Designing a minibinder against a peptidyl-prolyl cis-trans isomerase

The binder covers a mixed surface on its target, a peptidyl-prolyl cis-trans isomerase: an acidic stretch of helix and loop, and a neighboring region of strands and helix with exposed hydrophobic side chains. All structures and binding effects here are computed, not measured.

Target sequence: MTIATGDSVSIEYTGRLEDGTVFDTSRESVAEETELADEQPDREFTPLTVEVGAGQVIDGLEDALIGMEPGDTPTVRIPPEKGYGEWSEERVRTFDPAELSQQLGDEQPEEGMFLQTQDGNLAEITEVTDEVIRVDFNPQLAGETLEFDIEVVSVAN

Starting binder, 65 residues: QLKIDLRKMKEKERLVLKSKKGRIVYLHKVKIGDKVKYRLSFRDEKGKYKEFLIYNAKYLILEFQ

Folding the sequences together gives this model.
């Protein structure tokens, strides 16, 4: 009955940032209350099925699930290193201004410009000078501590 | 590549955008208190929903190389 690596589990969850903002939920009622349902109109809000240990969710959530049982409803706090990663300078890249400007067409690079990459990730231009442009490719929630309200609905193995 | 000036969006405006590669992107301008947030949502190649919260953003470039 307790969750172990290799189990298939079904959970309800609500994820929050430190400021209380709900960034994701499986519960339709929470999605409606927070207007997330309006922003993802073709999404079905249902329990998430996770194969524990398969890397389908962040490490902190996988770790927390181990040892839980159906009906458990804990709140877990996940530090950045077990969430979306610590923010790292290694993920900030520099670009030649002329080269990046060419890729932006008739827009000049500006601090606060967001770029969605071909793989669907998001990057922000954080510094523009005559010599270099810096673009931050860290995951959007890098450096964030996350809180998850979890309900274990079922476990199968 | 599709370029969006986020500053021109109206409060509570929702946009449904289609990139050159056919990706459908939902964009919603939300004001909470005195902060402006933009919620960007789309399905990835596996059909899983991805969402980004962007604060104080000016421009968004879709499908940047």
């Amino acid at each position: 009955m307790t969750i172990a690596t290799g189990d298939s589990v079904s959970i309800e969850y609500t994820g929050r940032l430190e400021d209380g903002t709900v960034f994701d939920t499986s519960r339709e009622s929470v999605a409606e209350e927070t207007e997330l349902a309006d922003e993802q109109p073709d999404r079905e809000f249902t329990p998430l099925t996770v194969e524990v240990g398969a890397g389908q969710v962040i490490d902190g959530l996988e770790d927390a699930l181990i040892g839980m049982e159906p009906g458990d409803t804990p709140t877990v706090r996940i530090p950045p290193e077990k969430g979306y990663g610590e923010w790292s300078e290694e993920r900030v890249r520099t670009f030649d201004p002329a080269e990046l400007s060419q890729q932006l067409g008739d827009e000049q690079p500006e601090e606060g410009m967001f770029l969605q990459t071909q793989d669907g990730n998001l990057a922000e231009i954080t510094e523009v000078t005559d010599e270099v442009i810096r673009v931050d490719f860290n995951p959007q929630l890098a450096g964030e501590t996350l809180e998850f309200d979890i309900e274990v609905v079922s476990v199968a193995n | 590549q599709l370029k969006i000036d986020l500053r021109k969006m109206k409060e509570k405006e929702r946009l449904v955008l289609k990139s050159k590669k056919g990706r459908i992107v939902y964009l919603h301008k939300v004001k909470i208190g005195d902060k402006v947030k933009y919620r960007l949502s789309f399905r990835d190649e596996k059909g899983k929903y991805k969402e980004f919260l962007i604060y104080n953003a000016k421009y968004l470039i879709l499908e940047f190389q």

Each candidate mutates the working design, the best binder so far, and is compared with it. Mutations carry forward only where stated.

1. What does Arg23Gln/Arg39Ser/Lys50Thr do to the starting binder, which has no reliably modelled pose? Result: Predicted affinity is about the same. The pose stays uncertain, so no contacts explain why removing three positive charges matters so little.

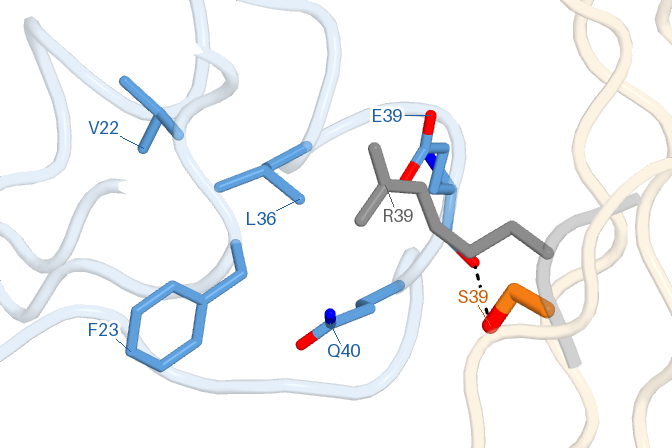
Arg39Ser near target Val22, Leu36 and Glu39, with the old side chain gray, the new one orange and target residues blue. Only one of the repeated predictions is pictured each time, with dashes for its possible hydrogen bonds; the text counts only contacts that most of the models share.

2. What about Gln1Met, at the binder's N-terminus, where the glutamine's contacts are unknown? Result: Predicted affinity rises, and the mutation is kept. A defined pose appears with Met1 against target Leu104, a hydrophobic partner that probably suits methionine better than glutamine.

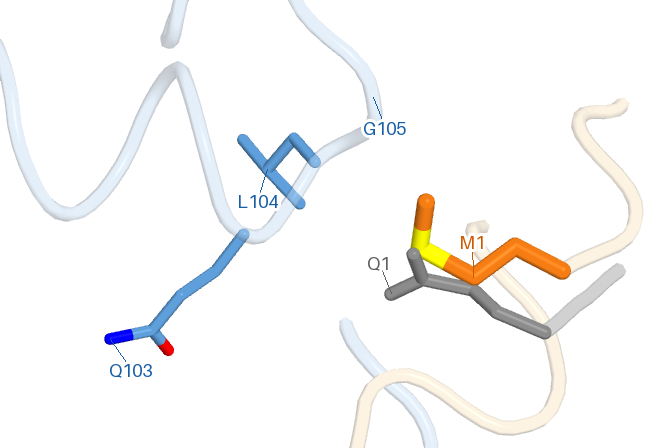
Gln1Met beside target Gln103, Leu104 and Gly105.

3. Binder His28 touches target Glu35 and hydrogen-bonds to Glu39, binder Ser41 grazes target Glu39 and Gln40, and binder Lys50 hydrogen-bonds to target Asp119 and Asn121. How does His28Lys/Ser41Leu/Lys50Gln fare? Result: Predicted affinity falls sharply, and the pose becomes uncertain. Lost hydrogen bonds or crowding could be responsible, but no mutation can be singled out.

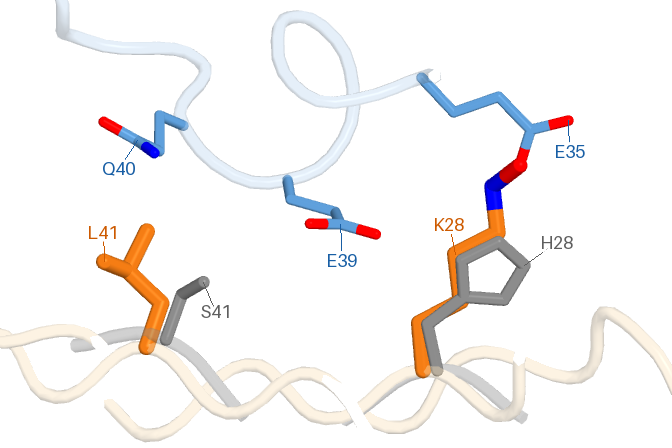
His28Lys and Ser41Leu with target Glu35, Glu39 and Gln40.

4. Arg39, on binder strand 4, forms a salt bridge with target Glu39 and hydrogen-bonds to the target backbone at Val22 and Thr34. What follows from Arg39Phe? Result: Predicted affinity drops steeply, leaving no reliable pose. Phenylalanine can make none of those polar bonds, which likely explains the loss.

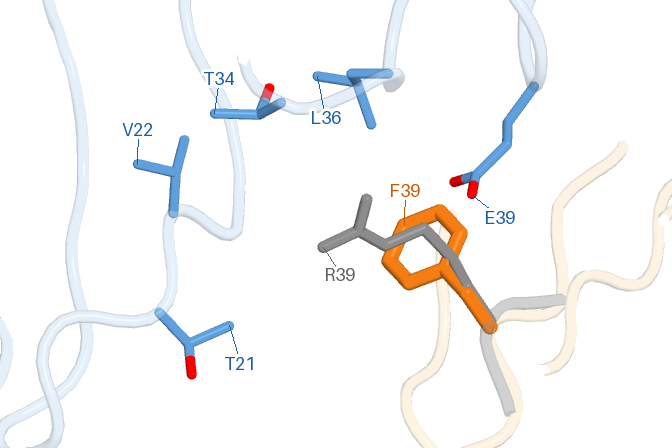
Arg39Phe, laid onto the earlier pose, near target Val22, Thr34 and Glu39.

5. On binder strand 5, Tyr49 touches target Gln40, Phe52 lies against target Gly120, Asn121, Leu122 and Gln140, and Ile54 meets target Phe114. What does Tyr49Thr/Phe52Thr/Ile54Val do? Result: There is a large fall in predicted affinity, and the binder cannot be placed confidently. Shrinking three side chains together probably removes too much packing.

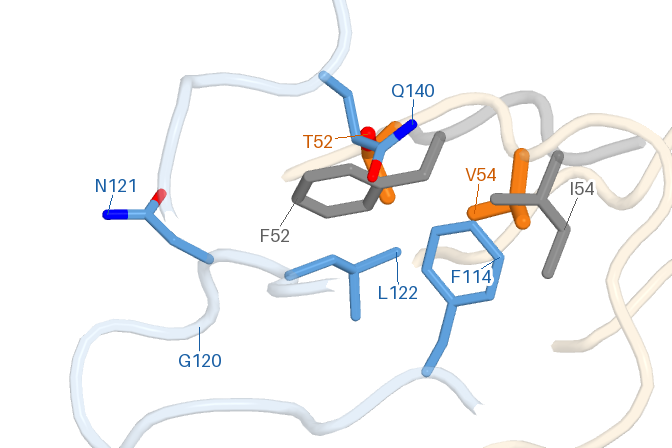
Phe52Thr and Ile54Val with target Phe114, Leu122 and Gln140.

6. Binder Leu40 and Phe42 contact target Leu122 and Gly120 respectively, while binder Glu63 pairs its backbone with target Gln116. How does Leu40Phe/Phe42Trp/Glu63Phe compare? Result: Predicted affinity is far lower, with no dependable pose. The three larger aromatic side chains may not fit together, though their effects cannot be separated.

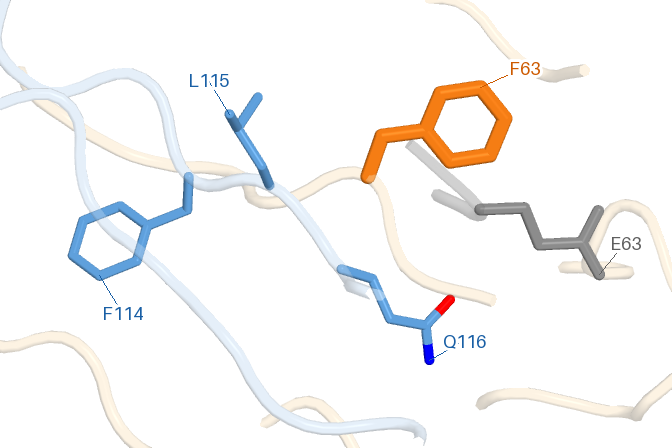
Glu63Phe, laid onto the earlier pose, beside target Phe114, Leu115 and Gln116.

7. Binder Val30 grazes target Glu39, binder Glu51 holds a like charge near that same glutamate, and binder Tyr55 brushes target Asp19, Thr21 and Phe114. What comes of Val30Lys/Glu51Ser/Tyr55Ser? Result: Predicted affinity rises greatly, and all three mutations carry forward. Lys30 forms salt bridges with target Glu35 and Glu39 and hydrogen-bonds to the backbone of target Thr34, while both serines make only light contact. Better charge matching is a plausible reason, but the credit belongs to the set.

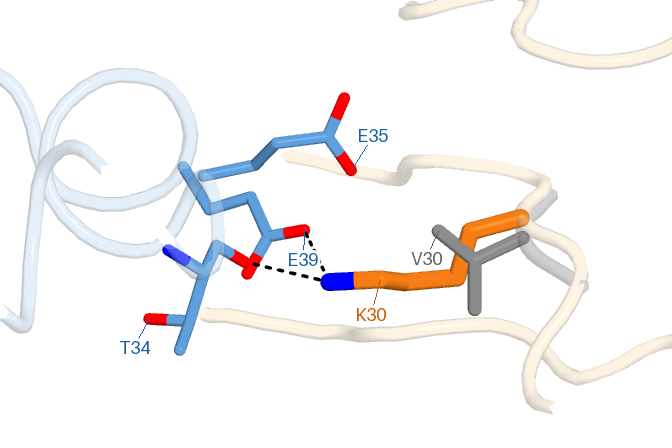
Val30Lys with target Thr34, Glu35 and Glu39.

8. What happens with Gly33His, at a binder loop position without steady target contact? Result: Predicted affinity rises, and His33 joins the working design. It rests against target Asp19, while binder Ile32 meets target Thr21 and binder Arg23 hydrogen-bonds to the backbone of target Gln118. The added side chain seems to extend the interface.

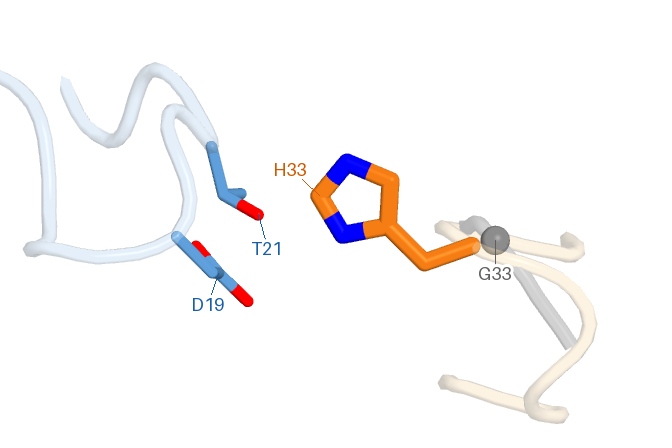
Gly33His beside target Asp19 and Thr21.

9. Binder Glu63 now only skims target Gln116. What does Glu63Ser change? Result: Predicted affinity falls. The serine's backbone hydrogen-bonds to target Gln116, but binder Arg23, Lys30 and Tyr49 lose bonds to the target backbone, perhaps outweighing the gains.

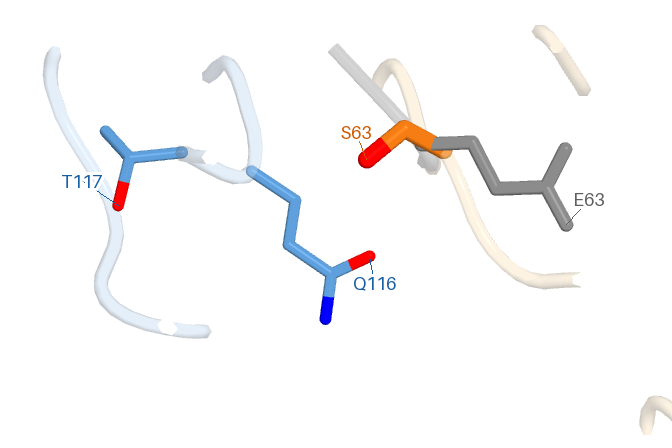
Glu63Ser near target Gln116 and Thr117.

10. Ala57, in a binder loop, sits against target Phe114. How does Ala57Tyr fare? Result: Predicted affinity falls a long way. Tyrosine still touches that ring, but binder Lys58 loses its packing with target Gly112, and binder Phe52 with target Gly120. The extra bulk probably shifts a close fit.

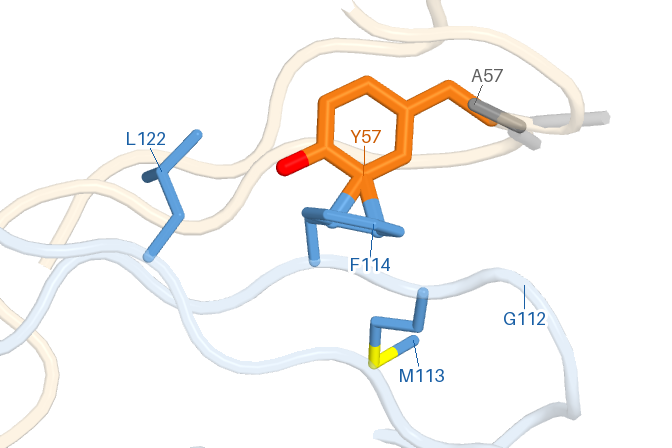
Ala57Tyr with target Gly112, Met113, Phe114 and Leu122.

11. Binder Lys30 bridges target Glu35 and Glu39, binder Lys50 grazes target Gln40, and the backbone of binder Leu53 bonds to target Gln140. What does Lys30Leu/Lys50Glu/Leu53Ile do? Result: Predicted affinity holds roughly level, and the working design stays. Leu30 makes no steady contact, but Ile53 meets target Thr21, binder His28 bonds to target Glu35, and binder Lys37 pairs with target Asp19. These gains may offset the lost salt bridges.

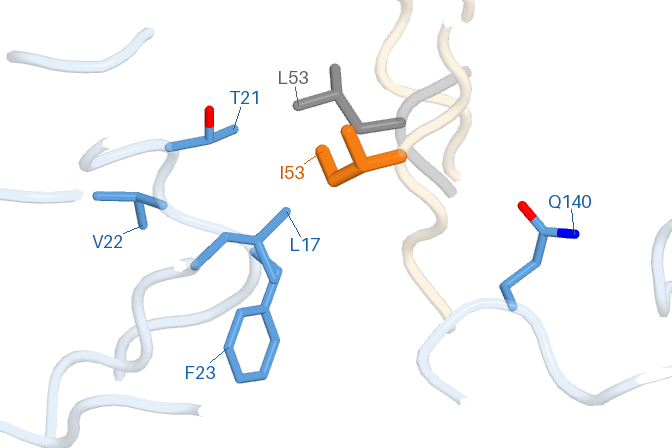
Leu53Ile near target Thr21, Val22 and Gln140.

12. What is the effect of Ile54Val alone, where the isoleucine touches target Phe114? Result: Predicted affinity is essentially unchanged, so isoleucine stays. Valine keeps the contact, suggesting that the loss in candidate 5 came mainly from replacing one or both aromatics.

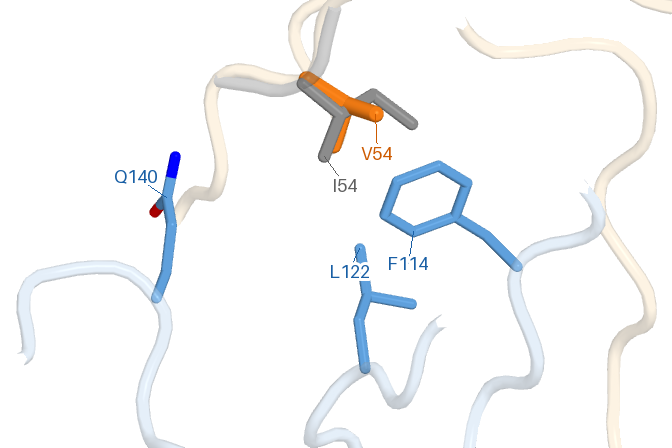
Ile54Val with target Phe114, Leu122 and Gln140.

13. Binder Met1 contacts target Leu104, binder Tyr26 leans on target Pro41, and binder Ser41 skims target Glu39 and Gln40. What follows from Met1Ile/Tyr26Leu/Ser41Leu? Result: Predicted affinity falls heavily. Ile1 keeps its partner, Leu26 only brushes target Asp38, and Leu41 presses on target Glu39 and Gln40. Losing the ring contact with proline and enlarging the serine could both contribute.

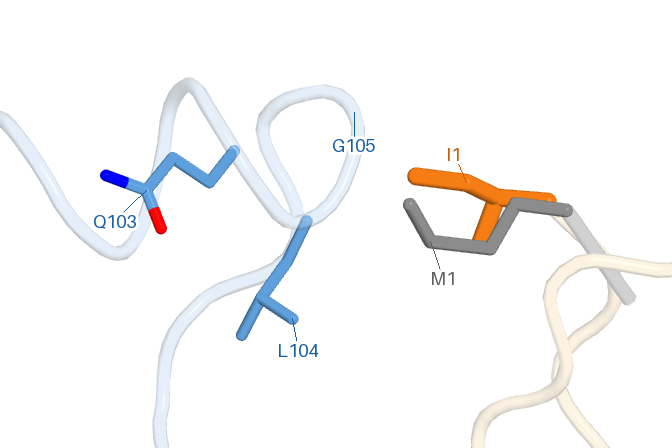
Met1Ile beside target Gln103, Leu104 and Gly105.

14. What does Ser41Val do by itself at that light contact with target Glu39 and Gln40? Result: Predicted affinity declines. Valine lies against target Gln40, but binder Arg23, Arg43 and Tyr49 lose hydrogen bonds to the target backbone. Together with both leucine-bearing candidates, this suggests the position suits a small polar residue.

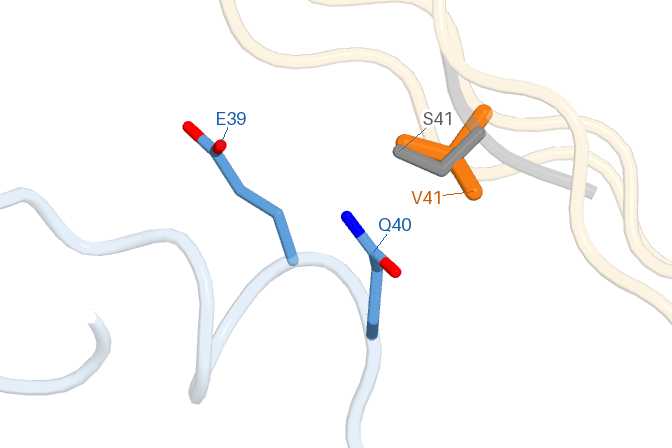
Ser41Val with target Glu39 and Gln40.

15. Ile61, on binder strand 6, contacts target Met113 and Leu115 and pairs its backbone with target Phe114 and Gln116. How does Ile61Leu compare? Result: Predicted affinity falls. Leucine keeps those contacts and adds target Leu104 and Glu107, so local packing does not explain the loss. Hydrogen bonds lost by binder Arg23, His28 and Lys30 might.

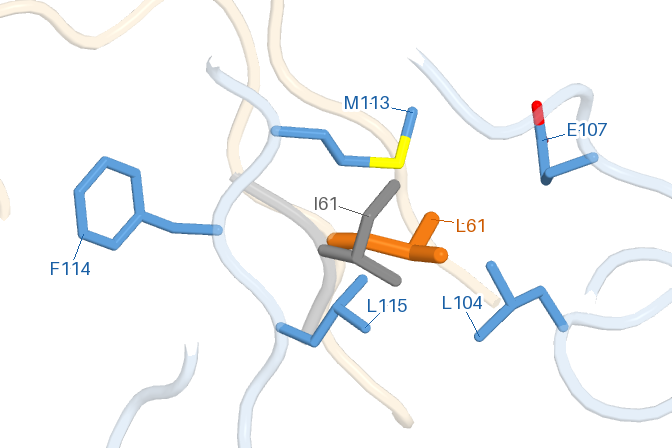
Ile61Leu among target Leu104, Glu107, Met113 and Leu115.

16. Binder Arg39 still forms a salt bridge with target Glu39 and bonds to the backbone of target Val22. What comes of Arg39Tyr? Result: A steep fall in predicted affinity follows. Tyrosine touches target Leu36 and Glu39 and hydrogen-bonds to target Gln40, but carries no charge. Neither aromatic seems able to replace arginine here, and serine was tolerated only alongside other mutations in a binder already lacking a defined pose.

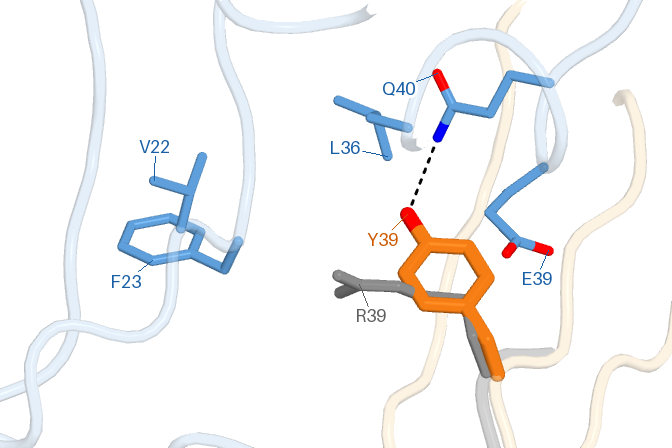
Arg39Tyr near target Val22, Leu36, Glu39 and Gln40.

The best design is candidate 8, carrying Gln1Met/Val30Lys/Gly33His/Glu51Ser/Tyr55Ser, with a confidently modelled interface and predicted affinity far above the start.

Final sequence: MLKIDLRKMKEKERLVLKSKKGRIVYLHKKKIHDKVKYRLSFRDEKGKYKSFLISNAKYLILEFQ

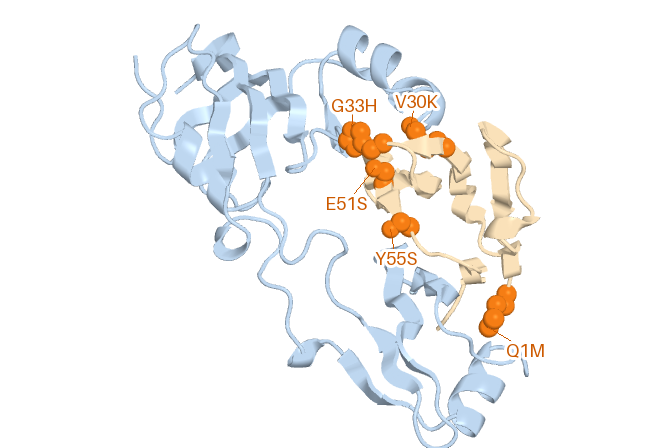
The final complex, with the target pale blue, the binder pale orange and side chains that differ from the start as orange spheres.

What does this target want from a binder? Facing the acidic patch around target Glu35 and Glu39, the predictions favor positive and hydrogen-bonding side chains: binder Arg39, probably supported by His28 and the more replaceable Lys30, with small, uncharged serines at 41 and 51.

Along target Gly112 to Gln116, they favor a paired binder strand with isoleucine at 61, a small Ala57 and either isoleucine or valine at 54. Binder Met1 and His33 add useful contacts, and the aromatics at 26, 49 and 52 appear worth keeping, though they were changed only in combinations. The predictions disfavor aromatics at binder position 39, added bulk at 41 or 57, leucine at 61 and serine at 63, even where the new residue gains contacts of its own.